A binder for this site on a DUF4936 domain-containing protein from Pandoraea had to cover a largely helical surface where alanines and leucines lay among charged side chains and glutamines. Burying nonpolar groups is usually rewarding, but polar groups that lose their water need new partners.

The target sequence was: MAAMHCYVYYRVAGAQASAARALVDALFQRMAAGSSATPRLQIRCDPVTGEHDGATSDATWMELYPDVSPGFVEQLEQQAAQLGLTQLLEGGRHVECFCDAPPCA

The starting binder, a nanobody, was: QVQLAETGGGLVQPGGARTLSCAASESISRLVLIGWYRQAPGKPRELVAEIINGGLINYGDSLKGRFTISRDNAANTVNLQMNNLAPEDTALYYCNAMKSIRGRATEYWGQGTQVTVSS

Co-folded model of the target and the binder:
């Protein structure tokens, strides 16, 4: 079966960044028990300068979950809600999952 | 290194009450979360209650209304008040905490305290 990778992104207000970071750390810890790959947290950055969104302004964060199984997203979002992460964000958590494209003939 | 010590377990009559206490080796305010899990024989470990970032409280789905978690900042403990206990509540109860340092969360568990509700 092709590996599935899931990407979760959302907006975080600068005032909430420290609290949100601690909850993402806890979320990664809870999800690690059933994962073979290490999740990562990334912040949108400027492709020209390399600078990421600042601490005093809203930022776009991305959680990367490589090589996950079907059903992972349901459990992930349940844990995120239980930790209160969804309550800190501007808007919702947006989830997209991708598999490797089949080889061309 | 966070050390967690549970007290308060033992034998309880059906319909009875009991308070479990978890003492932490460092300030609970420095933890991302602290709470209680339980495991009955032949069952998976399940959440009982937890306090997150010092404020948000979650209870296990089947435990709402009978169990109450609270923190005592002066004693640096997290307490679980259990009311109207039934044989189904017989389990080993574990204190659990997470601490985040430089983007890395580490999970800590106590040794567990047994609660046995006689039939």

All structures and binding effects here were a prediction model's presumably reasonable guesses, and none was measured. Numbering ran sequentially along each chain, without an antibody scheme.

Initially, the binder's CDR1 loop rested V32 against target A22. In CDR2, E50 formed a salt bridge with target R30, I52 lay against target L83, and N58 hydrogen-bonded to the backbone of target Q82. In CDR3, M98 covered target A26, Q29 and R30, S100 leaned on and hydrogen-bonded to target D25, and A105 met target D25 and Q29. Each variant was made from, and compared with, the best binder so far, called the reference.

The first mutation, N58L, removed the amide that bonded to the backbone of target Q82. The variant scored level with the reference and was not kept. The binder adopted a different pose, with leucine against target G84, so new packing may have offset the lost bond.

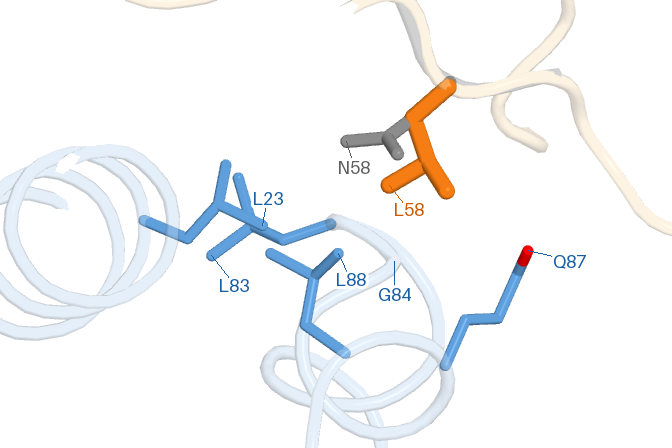
N58L near target L83 and G84, with the old binder overlaid on the new pose, the old side chain gray, the new orange and target residues blue. In every panel, a dashed line is a polar contact in that particular model; only those that persist from model to model count as bonds in the text.

G54R and R102G changed two residues with no steady hold on the target. Predicted affinity rose, and this variant became the reference. R54 lay against target A19, while G102 made no lasting contact. Arginine's long hydrocarbon stem can cover a methyl group, which may have helped, but neither mutation was tested alone.

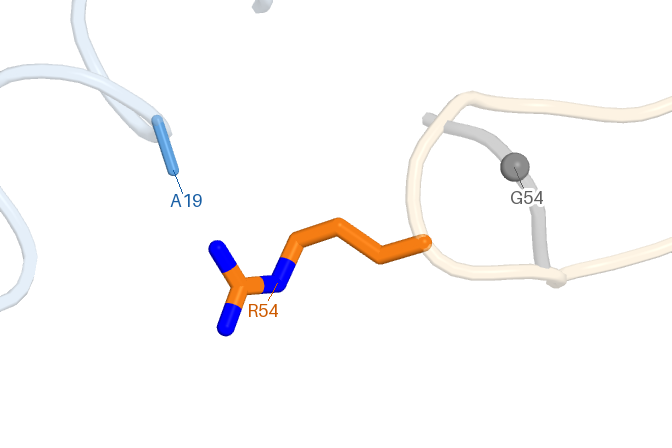
G54R beside target A19.

L56I reshaped a side chain that grazed target Q82, L83 and G84. The mutation was computed to be neutral and was left behind. Isoleucine brushed the same residues plus target Q87, suggesting a loose fit at the edge of the interface.

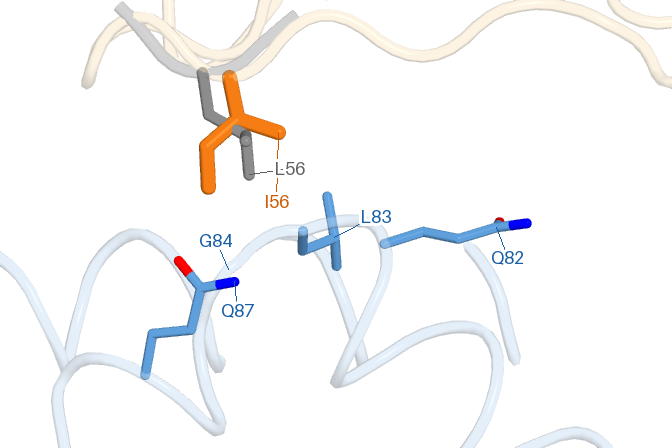
L56I with target Q82, L83, G84 and Q87.

S100L replaced the serine bonded to target D25. Predicted affinity fell sharply, and the binder could not be placed with confidence. Leucine cannot donate a side-chain hydrogen bond, and it probably crowded a carboxylate that suited a small hydroxyl.

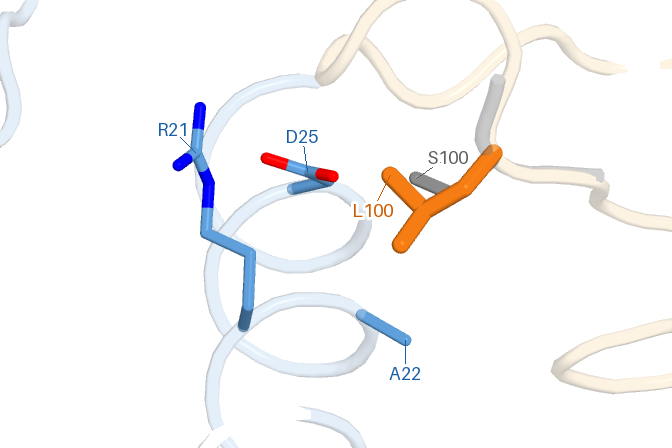
S100L near target R21, A22 and D25.

L33Y enlarged a residue that skimmed target R30 and L83, while S100N changed the partner of target D25. The pair scored far below the reference, and no reliable pose emerged. Asparagine can donate hydrogen bonds but may have had the wrong reach, or the tyrosine may have been too bulky.

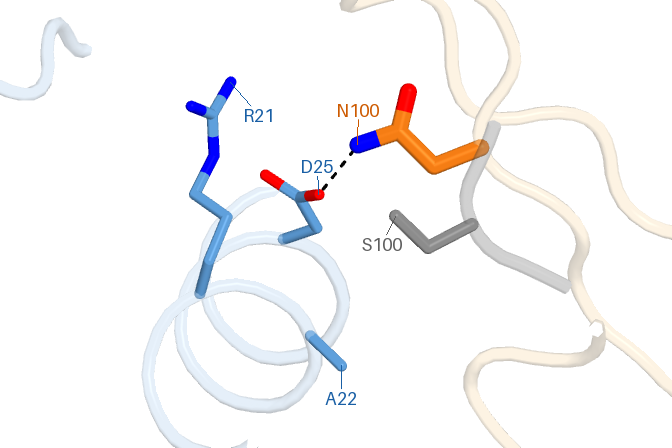
S100N alongside target R21, A22 and D25.

V32T and I52L altered the residues resting on target A22 and L83, respectively. Together they were computed to be strongly unfavorable. Both contacts survived, so the contacts alone did not explain the loss. A hydroxyl in a nonpolar patch, or the shifted branch of leucine, could have worsened the fit.

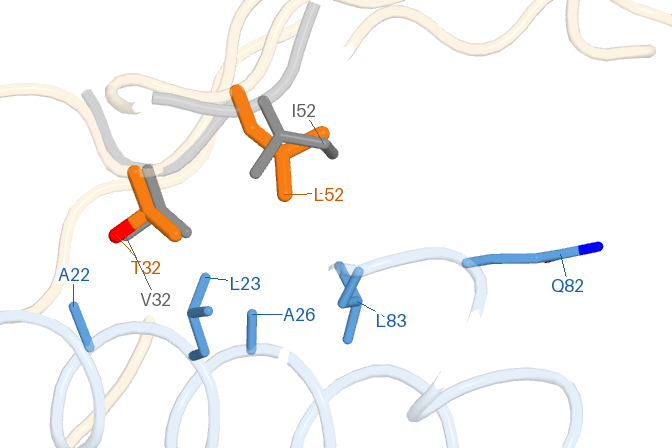
V32T and I52L among target A22, L23, A26, Q82 and L83.

N58S shortened the residue bonded to the backbone of target Q82. This variant scored below the reference. Serine kept that bond, and binder E50 gained another to target Q82, leaving the decline unexplained. An added hydrogen bond evidently did not guarantee a better design.

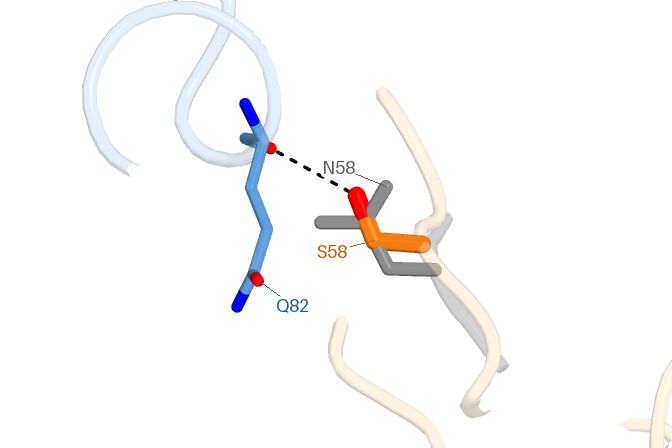
N58S next to target Q82.

L33R put a charge at a position lightly touching target R30 and L83, and S100T added a methyl group to the partner of target D25. Predicted affinity dropped steeply, with no dependable placement of the binder. Repulsion from target R30 and crowding around the threonine were both plausible causes.

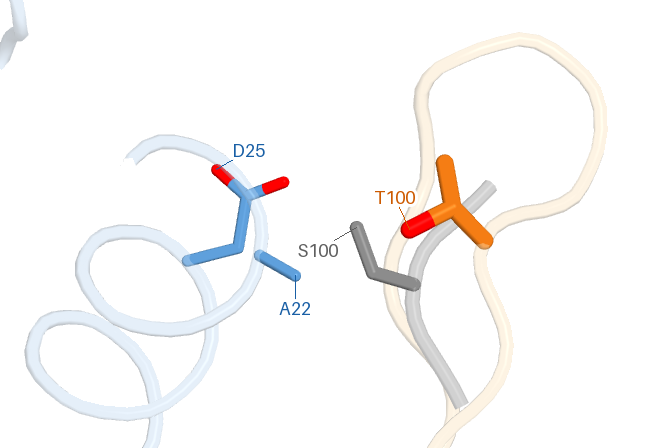
S100T with target A22 and D25.

R104W exchanged an arginine that only brushed target D25 for an aromatic side chain. Predicted affinity hardly moved, and the reference stayed. Tryptophan made the same glancing contact, while binder S100 lost its packing against target D25 but kept the hydrogen bond. The arginine's charge apparently contributed little.

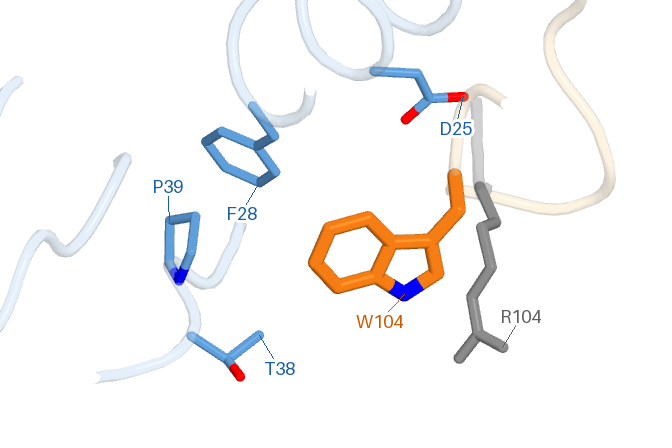
R104W near target D25, F28, T38 and P39.

L56I, at the fringe of target Q82, L83 and G84, was next combined with S100K at the contact with target D25. The combination was computed to be highly unfavorable and gave no trustworthy pose. Because L56I alone had been neutral, lysine was the likely cause. Its charge complemented aspartate, but its length probably did not fit.

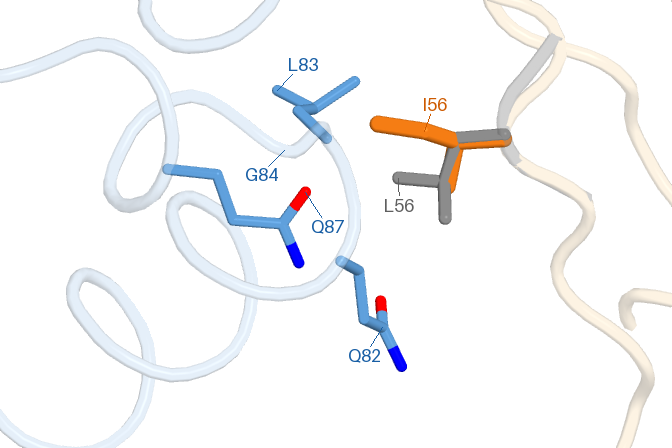
L56I beside target Q82, L83, G84 and Q87.

E107N turned a glutamate that grazed target Q29 into a shorter, neutral amide. The variant scored above the reference and replaced it. N107 hydrogen-bonded to target Q29, a pairing that may have helped because amides can both donate and accept, and cost less to strip of water than a carboxylate.

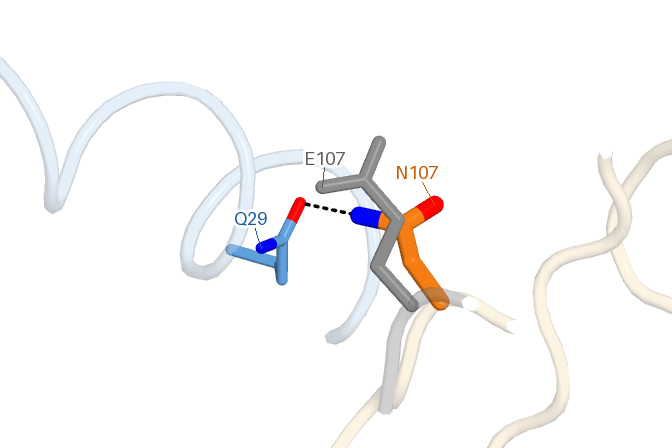
E107N and target Q29.

I52L and N58T changed the residues that met target L83 and the backbone of target Q82. Predicted affinity fell a long way, and the pose became uncertain. Both variants containing I52L had now fared badly, hinting that isoleucine's shape mattered, although each carried a second mutation.

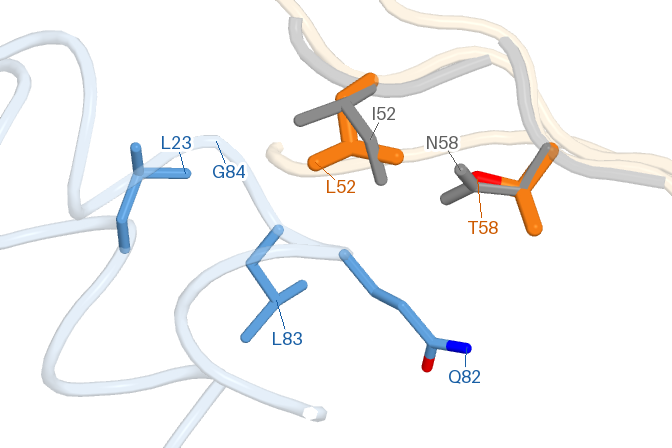
I52L and N58T with target L23, Q82, L83 and G84.

G103P replaced a CDR3 glycine in faint contact with target R21 and D25. It scored far below the reference, without a convincing pose. Glycine can adopt backbone angles forbidden to proline, so the mutation may have distorted the loop.

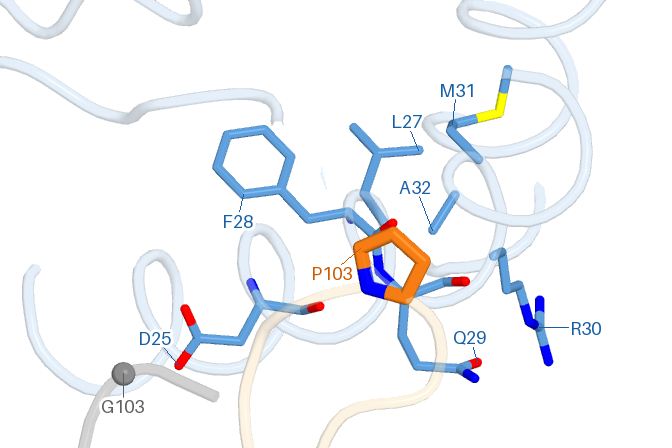
G103P near target D25, F28, Q29 and A32.

A105H placed a ring where a methyl group had nestled against target D25 and Q29. The computed effect was severely unfavorable. No reliable complex formed in the model, presumably because histidine needed more room than the target helix allowed.

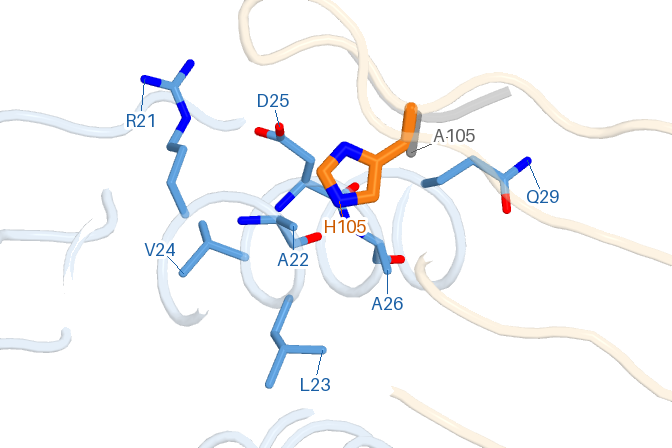
A105H among target A22, D25, A26 and Q29.

N53M changed a CDR2 asparagine that had no consistent target contact. Predicted affinity rose, and the mutation was carried into a new reference. Methionine reached target A19, A22 and L23, and its flexible, nonpolar chain likely gained by covering this hydrophobic patch.

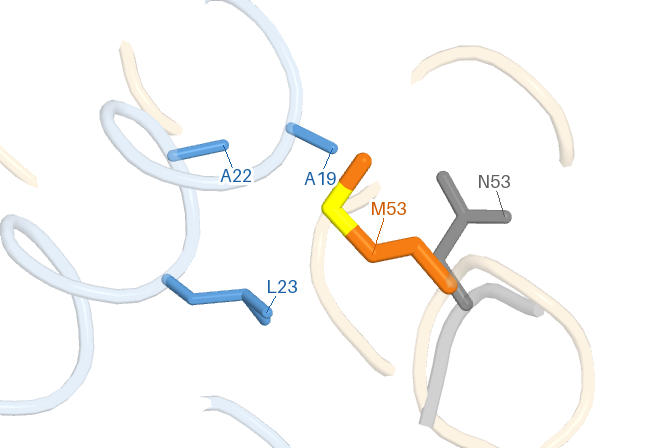
N53M with target A19, A22 and L23.

I52P altered the residue lying on target L83, and R54Y replaced an arginine that by now bonded to target Q16 and leaned on target L88. The variant scored far below the reference. P52 still met target L83, and Y54 touched target A19, G84 and L88, without the bond to Q16. Binder V32 and A105 gained contact with target A26, and S100 with target A22, but M53 lost target A22 and L23. A reshaped CDR2 may have traded valuable contacts for poorer ones, with either mutation responsible.

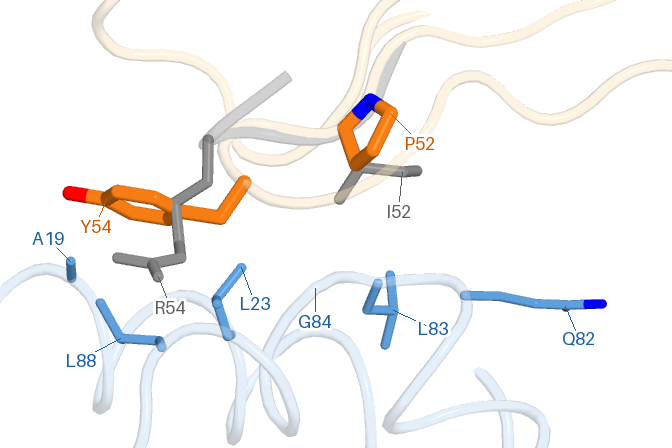
I52P and R54Y near target A19, L23, L83, G84 and L88.

L33W enlarged the leucine skimming target R30 and L83, and N107F replaced an asparagine that now only grazed target Q29. Predicted affinity plunged, and the model found no credible pose. Either aromatic side chain could have been too large for its partly polar surroundings.

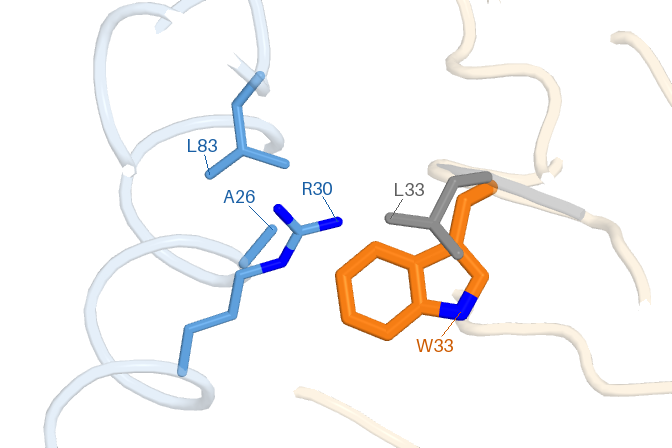
L33W beside target A26, R30 and L83.

The best design overall carried N53M, G54R, R102G and E107N. It scored far above the starting nanobody, and its interface was predicted with moderate confidence.

Its sequence was: QVQLAETGGGLVQPGGARTLSCAASESISRLVLIGWYRQAPGKPRELVAEIIMRGLINYGDSLKGRFTISRDNAANTVNLQMNNLAPEDTALYYCNAMKSIGGRATNYWGQGTQVTVSS

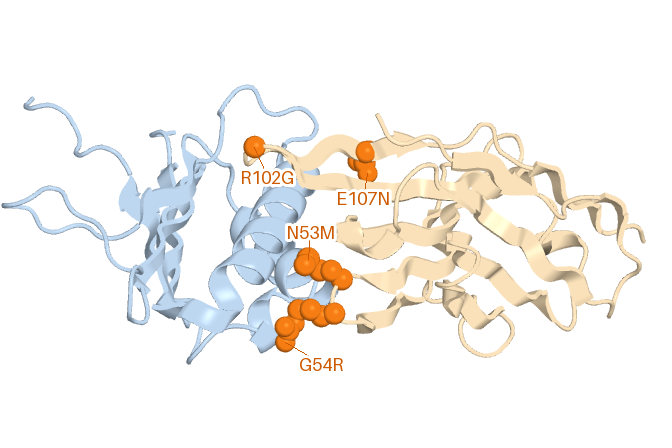
The final complex, with the target pale blue, the binder pale orange and side chains differing from the start as orange spheres.

The predictions favored nonpolar cover for the target's alanines and leucines: binder V32 on target A22, I52 on target L83, and a flexible M53 across target A19, A22 and L23. Around these, binder E50 paired with target R30, N58 bonded to the backbone of target Q82, and R54 reached target Q16 and L88, while M98 covered target A26 and Q29. E50 and M98 were never varied, and R54 arrived together with G102, so their individual worth remained uncertain. Facing target D25, the preference was for small side chains, a hydrogen-bonding serine at binder position 100 and alanine at 105. Asparagine was preferred to glutamate at 107, although its bond to target Q29 did not persist.

The predictions argued against enlarging binder S100 or A105, putting proline at 103, or shortening N58 to serine. Bulkier residues at 33, threonine at 32, replacements for I52 and aromatics at 54 or 107 also looked risky, though that evidence came only from paired mutations.